Target, a globin from Myxococcota: MAPEAAEEKTPYELLGGDQGVRQLVADFYALMDTLPEAAPIRAMHKGDLSEMSDKLGTFLIGWMGGPQRYQERFGRVIIPLAHRPFSIGASERDQWLLCMDHALEKTSLDAPMKARLMDSFGRMAEMCRNKD

Starting minibinder: DEEIELIARYLLFELSMIQEDLDFAIKALARGGSKRRLRRFFERFQYQLYELMSIFNAIRRRMSRRSRRRLRRQFRRAFRKFARFERRFARRR

This is the structural model for those sequences.
């Protein structure tokens, strides 16, 4: 995701680099663990969330305008293929987005940037939906 | 082929994101944004479009006719916007 304007910082820079993006992901998974509304999608994540947190953080660093760390470690990911083994319907999509929306509210990003990120996340999550 | 159509969905998503990013970059040019940062965006856009086109060309014969037509349309739109960005960037000498 390219920055909003040439003189403005990227979401990666605004969040405080690698550490800031990884904190967003940590908050996201903490919310998934604790929000009652997210219990169904939490149940789809068997075991410890640490591996998923590392992968998502590594991916989002590049996606938000930072270094392409995911591509360096794992190569290009075809996102909907990577999610093919999971049963993802509208409710799972919405639960994922709820957790991310709450996680973004904990950041210092301004409202226009949070809205733009949520729109982008919404399209990404819908691309992964594989059932009605 | 289900796997090919999932790759097509991915390509459509990436092209939509690149088109939005190009729209913002063109606006940044009009506002007098940093040439150095805009040149890096130009190089990133070019690399991304070229890579996506390479994926498309590798699998296009296995795609449904509908997906192929949608992707050809979206690639045309993205490249048209990229050309507009390139022309405006060159004018800011």
């Amino acid at each position: 995701m390219a920055p909003e304007a040439a003189e403005e910082k990227t979401p990666y820079e605004l969040l405080g680099g690698d550490q800031g993006v990884r904190q967003l992901v940590a908050d996201f998974y903490a919310l998934m663990d604790t929000l009652p509304e997210a219990a169904p999608i939490r149940a789809m994540h068997k075991g410890d969330l640490s591996e998923m947190s590392d992968k998502l953080g590594t991916f989002l660093i590049g996606w938000m305008g930072g270094p392409q760390r995911y591509q360096e470690r794992f190569g290009r990911v075809i996102i909907p293929l990577a999610h093919r083994p999971f049963s993802i319907g509208a409710s799972e999509r919405d639960q994922w987005l709820l957790c991310m929306d709450h996680a973004l509210e904990k950041t210092s990003l301004d409202a226009p940037m949070k809205a733009r990120l949520m729109d982008s996340f919404g399209r990404m999550a819908e691309m992964c939906r594989n059932k009605d | 082929d289900e796997e090919i159509e999932l790759i097509a969905r991915y390509l459509l998503f990436e092209l939509s994101m690149i088109q939005e990013d190009l729209d913002f970059a063109i606006k940044a040019l009009a506002r007098g944004g940093s040439k150095r940062r805009l040149r890096r965006f130009f190089e990133r856009f070019q690399y991304q479009l070229y890579e996506l086109m390479s994926i498309f060309n590798a699998i296009r014969r296995r795609m449904s006719r509908r997906s192929r037509r949608r992707l050809r349309r979206q690639f045309r739109r993205a490249f048209r916007k990229f050309a507009r960005f390139e022309r405006r960037f060159a004018r800011r000498r």

The site combined a hydrophobic patch (target Ile78, Pro80, Leu81, Met124 and Met127), nearby arginines (Arg76, Arg84, Arg116 and Arg123), the Gly65 to Gln68 loop and an acidic N-terminal stretch. The binder's first helix initially covered the patch with Leu6, Tyr10 and Phe13 and paired Glu20 with target Arg123. Its second helix formed salt bridges from Arg37 to target Glu13 and from Glu51 to target Arg76. All structures and binding outcomes here were computed, not measured.

## Round 1: F13Y, A28Y, F45Y

Placing F13Y, A28Y and F45Y in the starting design shifted predicted binding unfavorably. Binder Phe13 had rested against target Arg123, Met124 and Met127, whereas Ala28 only grazed the target and Phe45 made no lasting contact. A hydroxyl may be unwelcome beside the methionines, but the variant could not be placed reliably, so the cause remained uncertain. The starting design stayed the current lead.

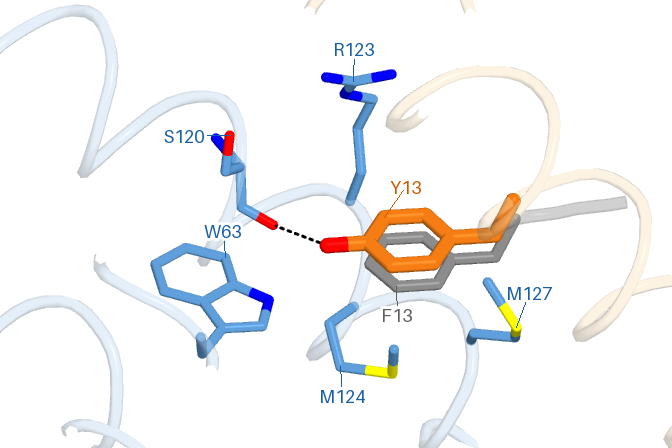
F13Y beside target Arg123, Met124 and Met127, with the old side chain gray, the new one orange and target residues blue. These views use one predicted model apiece and draw its polar contacts as dashes; only those that persist from model to model count as bonds in the text.

## Round 2: E3V, F13W, R37E

Compared with the current lead, E3V, F13W and R37E were predicted to reduce affinity sharply and were dropped. No dependable complex emerged. Binder Glu3 had lain against target Leu81, and Arg37 had paired with target Glu13 while hydrogen bonding to the backbone of Ala6 and Glu8. Glutamate would plausibly be repelled by that acidic stretch, and tryptophan might crowd the methionines.

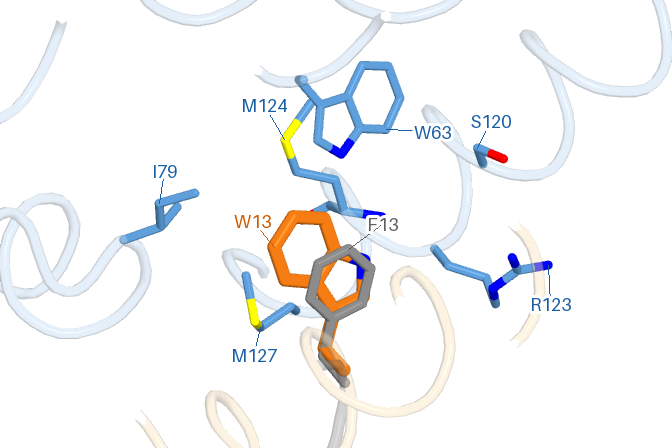
F13W near target Trp63, Met124 and Met127.

## Round 3: E3R, Y10L, E20A

The E3R, Y10L, E20A variant showed far poorer predicted binding and was set aside, its orientation unresolved. Binder Tyr10 had covered target Ile78, Pro80 and Met127 and hydrogen bonded to Arg76. Leucine has neither the ring nor the hydroxyl, and alanine could not replace Glu20's salt bridge to target Arg123. Either loss could have mattered.

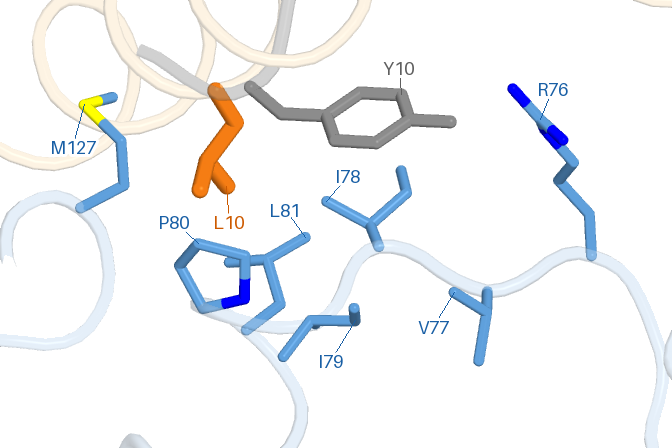
Y10L among target Arg76, Ile78, Pro80 and Met127.

## Round 4: R9V, A28E, R37H

Introduced into the current lead, R9V, A28E and R37H moved predicted binding strongly for the worse and were discarded. Both binder arginines had hydrogen bonded to target backbone, Arg9 at Glu126, Met127 and Arg129, and Arg37 near the N-terminus. Shorter side chains probably could not span those gaps, though there was no trustworthy structure to confirm it.

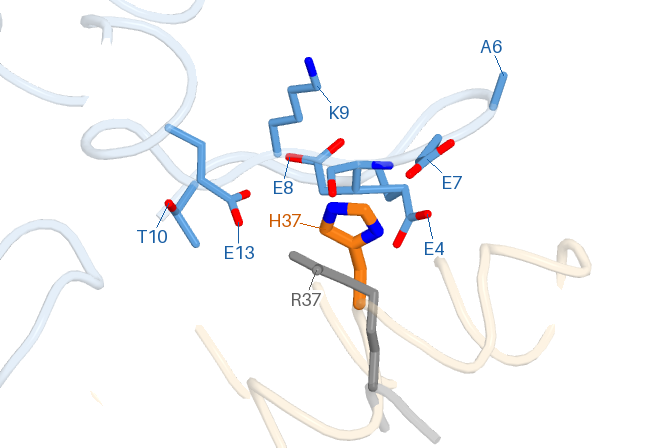
R37H beside target Ala6, Glu8 and Glu13.

## Round 5: E3R, L6G, R9A, F13I

Together, E3R, L6G, R9A and F13I were predicted to weaken affinity greatly, leaving the current lead in place. All lay on the contact face of the binder's first helix, where Leu6 had nestled against target Pro80, Leu81 and Arg84. Glycine and alanine offer little packing surface, and glycine also destabilizes helices. The variant had no clear placement, so these remained only possible causes.

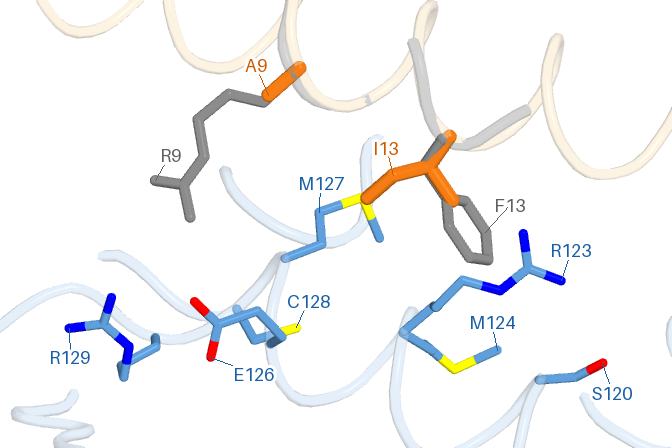
F13I and R9A laid onto the earlier design's pose, near target Arg123, Met124, Met127 and Arg129.

## Round 6: S16A, F42L, Q48K

The S16A, F42L, Q48K variant showed better predicted binding and became the current lead. The contacts did not explain the gain. Binder Ser16 had hydrogen bonded to target Arg123, which alanine merely brushed, and Tyr10 lost its hydrogen bond to target Arg76. Positions 42 and 48, on the binder's second helix, made no persistent contact before or after.

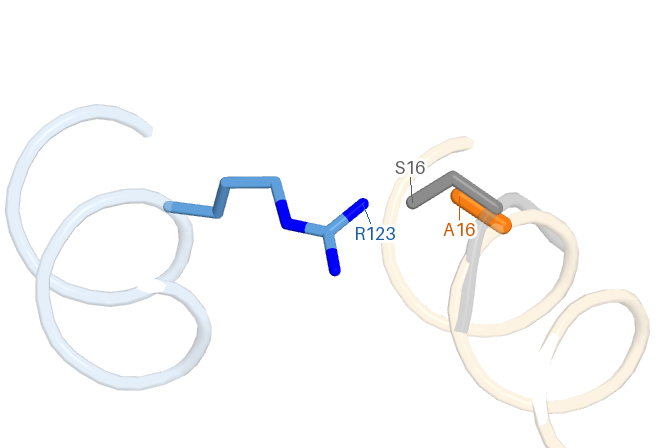
S16A next to target Arg123.

## Round 7: G33A, E51Y, A58E

Adding G33A, E51Y and A58E to the current lead shifted modelled binding unfavorably, and the set was not kept. On the binder's second helix, Tyr51 traded a salt bridge with target Arg76 for packing against Gln71 and Arg76, while Glu58 took up a bridge to that arginine. Loop position 33 stayed clear of the target. Binder Arg9 lost its hydrogen bonds to the backbone of target Met127 and Arg129, but no single change clearly accounted for the decline.

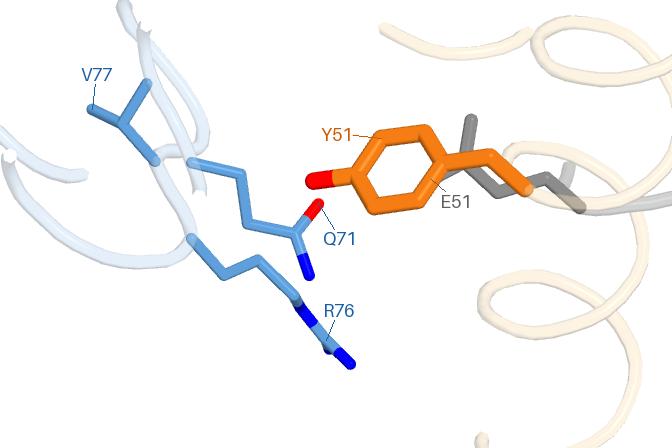
E51Y beside target Gln71, Arg76 and Val77.

## Round 8: F13L, F41R, A58E

Relative to the current lead, F13L, F41R and A58E were predicted to enhance affinity, and all were carried forward. Leu13 kept phenylalanine's contacts with target Arg123, Met124 and Met127, suggesting that a ring was unnecessary. Glu58 reached target Arg76 with a salt bridge, and Arg41 skimmed target Glu8, both from previously idle positions.

Elsewhere, binder Tyr10 gained packing with target Met124, Tyr47 met target Gln68, and Arg40 paired with target Glu13. Arg9 lost the same backbone bonds as in round 7, so they appeared dispensable.

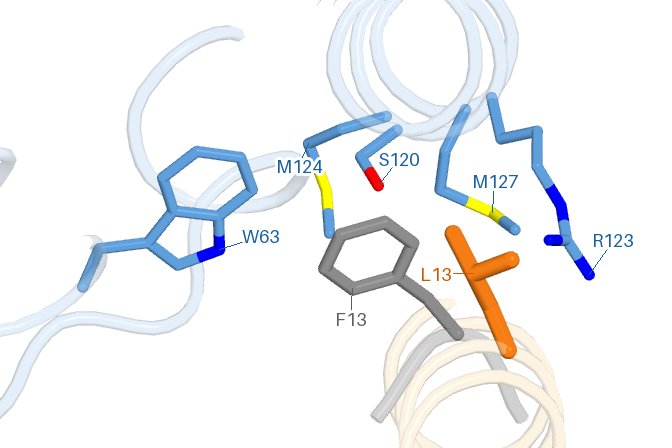
F13L among target Arg123, Met124 and Met127.

## Round 9: F24M, R44N, E51Y

The F24M, R44N, E51Y variant showed essentially unchanged predicted binding and was not adopted. Met24 settled against target Arg116, which Phe24 no longer engaged. Where Arg44 had leaned on target Gly65, Asn44 hydrogen bonded to Gln68 and the backbone of Gly65 and Gly66. Tyr51 replaced a glancing contact with packing against target Gln71 and Arg76 and a bond to the Val77 backbone. The added contacts brought no clear net benefit.

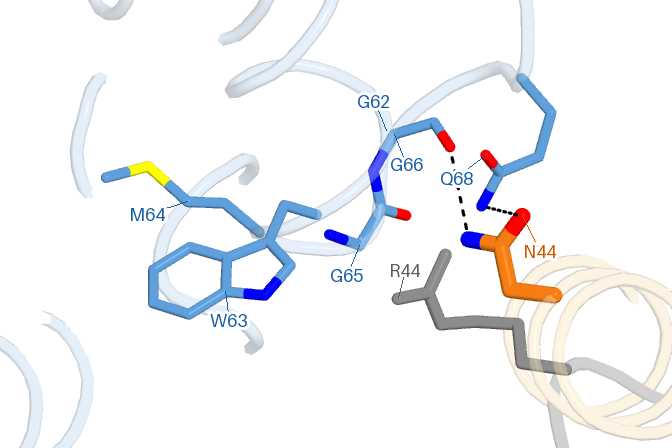
R44N at target Gly65, Gly66 and Gln68.

## Round 10: E3Q, R31K, G33Y

Placed in the current lead, E3Q, R31K and G33Y shifted computed binding unfavorably and were dropped. Gln3 still touched target Leu81 but reduced Glu3's salt bridge with target Arg84 to a hydrogen bond. Position 31 stayed out of contact. In the binder's loop, Tyr33 gained packing against target Glu7 and Glu8 and a bond to the Ala6 backbone. The lost charge pair, or the loss of glycine's flexibility, may have outweighed those gains.

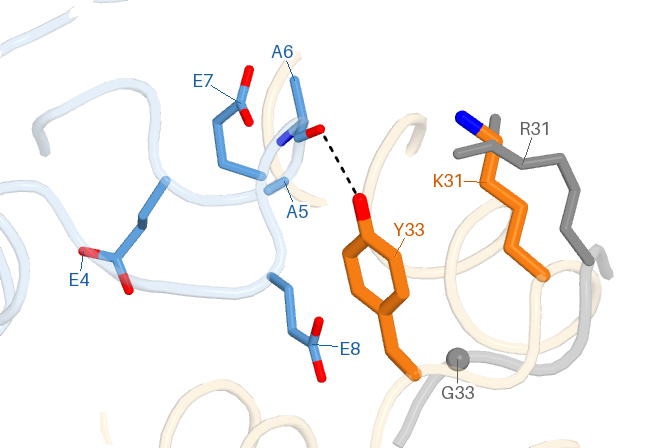
G33Y and R31K near target Ala6, Glu7 and Glu8.

## Round 11: F24M, G33A, R44N, Y47F

Against the current lead, F24M, G33A, R44N and Y47F were predicted to raise affinity, and this variant took over. Met24 again met target Arg116, and Asn44 hydrogen bonded to target Gln68 and the Gly66 backbone, a plausible match between a short amide and an exposed loop. Phe47 kept tyrosine's contact with target Gln68 and added Gln71, while Ala33 sat off the interface.

Binder Arg40 left target Glu13 to lie against Gly66 and Pro67. Since F24M and R44N also appeared in round 9, the difference presumably involved adding Y47F or G33A, or omitting E51Y.

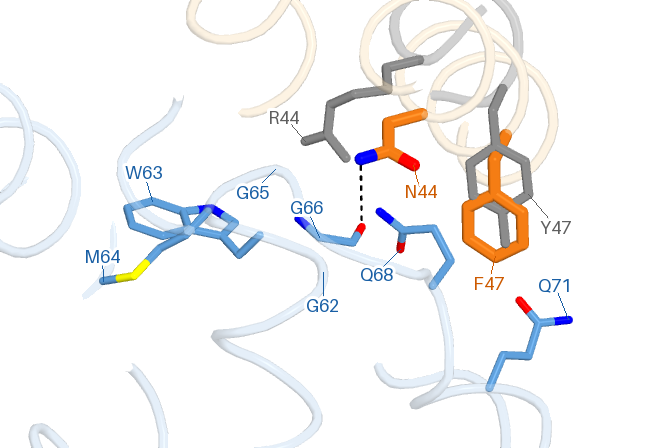
R44N and Y47F beside target Gly66, Gln68 and Gln71.

## Round 12: E20Q, R40N, E58Q

The E20Q, R40N, E58Q variant showed much poorer predicted binding and was rejected. The salt bridges from binder Glu20 to target Arg123 and from Glu58 to target Arg76 both disappeared, and Asn40 lost arginine's hold on target Gly66 and Pro67. Glutamine nearly matches glutamate in size, which pointed to a role for charge, although R40N's share could not be separated.

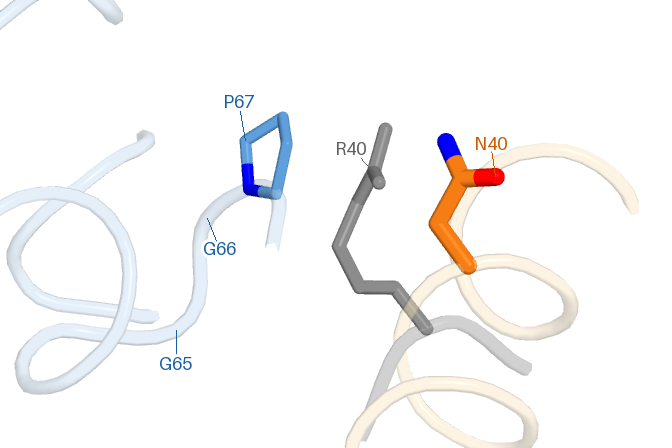
R40N near target Gly65, Gly66 and Pro67.

## Round 13: E3W, A30M, I55G

Putting E3W, A30M and I55G into the current lead caused a large unfavorable shift in predicted binding, and none was kept. Trp3 lay against target Leu81 and Arg84 without the salt bridge, and position 30 remained out of contact. Gly55 gave up isoleucine's packing against target Arg76 and Ile78. It may also have loosened the second helix, since binder Arg40 and Asn44 lost contacts with the target loop.

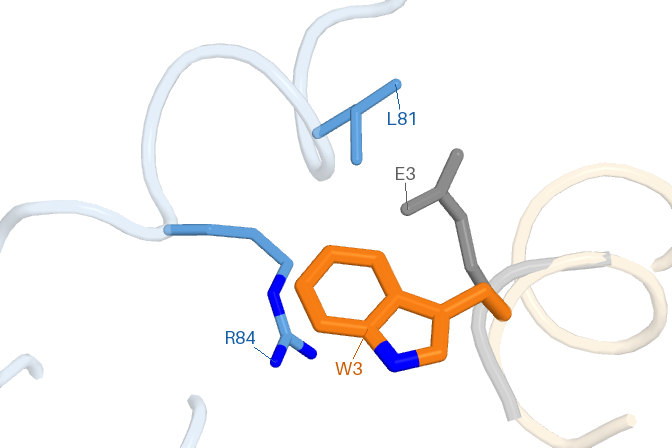
E3W beside target Leu81 and Arg84.

## Round 14: E3K, A28I, R31Q, R41L

E3K, A28I, R31Q and R41L were expected to lower affinity relative to the current lead, which stood. Lys3 retained contact with target Leu81 but could not pair with Arg84, and Leu41 forfeited the salt bridge Arg41 had by then formed with target Glu8. Binder Met24 also slipped off target Arg116. Ile28's new packing against target Glu8 and Gln31's faint contacts nearby apparently did not compensate.

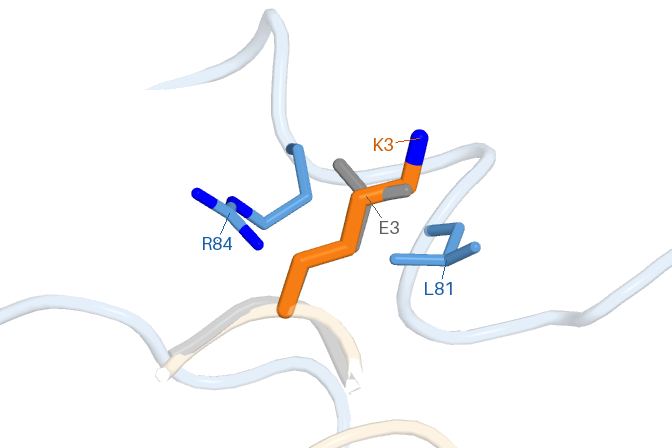
E3K beside target Leu81 and Arg84.

## Round 15: Y10N, E20I, S34M

The Y10N, E20I, S34M variant showed far weaker modelled binding and was discarded without yielding a reliable complex. Binder Tyr10 had covered target Ile78, Pro80 and Met124, a surface probably ill suited to small, polar asparagine. Isoleucine could not form Glu20's salt bridge with target Arg123. Loop residue Ser34 had only grazed target Glu7, making its replacement a less likely cause.

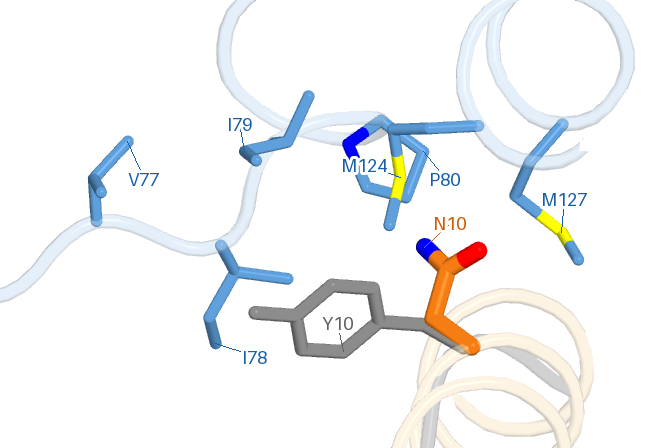
Y10N laid onto the earlier design's pose, near target Ile78, Pro80 and Met124.

## Round 16: L6I, R9N, R37K, E58K

In the current lead, L6I, R9N, R37K and E58K shifted predicted binding steeply downward and were not retained. Ile6 and Asn9 kept their predecessors' packing partners. Lys37, however, lost arginine's salt bridges to target Glu7 and Glu13 and sat near target Lys9, while Lys58 faced target Arg76 with a like charge. Attraction turning into repulsion at both spots was the likeliest explanation.

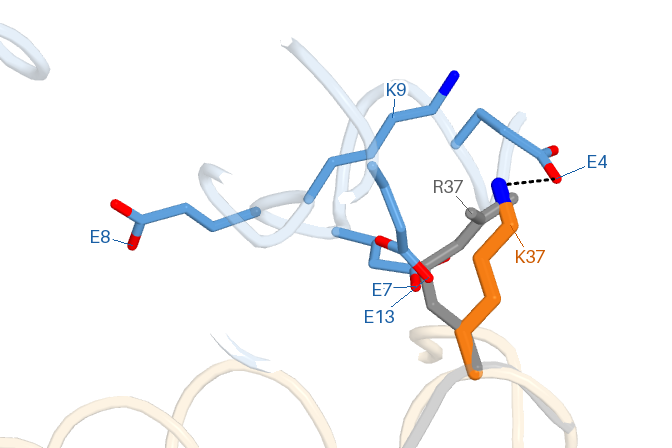
R37K among target Glu7, Lys9 and Glu13.

## The resulting design

The overall best came from round 11 and was predicted to bind far better than the start. It carried S16A, F42L and Q48K from round 6, F13L, F41R and A58E from round 8, and F24M, G33A, R44N and Y47F from round 11.

Final sequence: DEEIELIARYLLLELAMIQEDLDMAIKALARGASKRRLRRRLENFQFKLYELMSIFNEIRRRMSRRSRRRLRRQFRRAFRKFARFERRFARRR

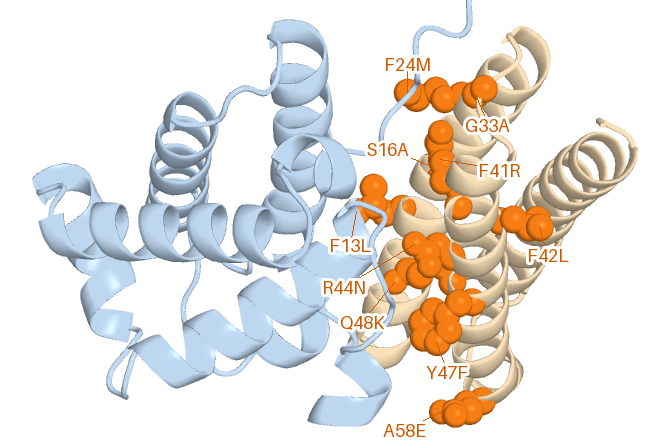
The whole final complex, with the target pale blue, the binder pale orange and side chains that differ from the start as orange spheres.

## What this target wanted

Edits always came in groups, so preferences at single positions are inferences. On the binder's first helix, the predictions favored a hydrophobic face: Leu6 and Ile7 over target Pro80 and Ile78 respectively, aromatic Tyr10 over both, and Leu13 against target Met124 and Met127. Binder Met17 and Met24 extended this face to target Ser120 and Arg116. On the second helix, they favored Arg40, a hydrogen-bonding Asn44 and Phe47 along target Gly66 to Gln71, with Ile55 against target Arg76 and Ile78.

Around that packing, the predictions favored complementary charges. Binder Glu3, Glu20 and Glu58 paired with target Arg84, Arg123 and Arg76 respectively, while binder Arg37 and Arg41 met the acidic N-terminal stretch. At position 37, even lysine did not reproduce arginine's salt bridges.

The predictions argued against neutralizing or reversing those charges, shrinking Tyr10, putting tyrosine, tryptophan or isoleucine at binder position 13, and replacing helical packing residues with glycine. Extra contacts alone, such as those from tyrosine at binder position 33 or 51, were no assurance of better predicted binding.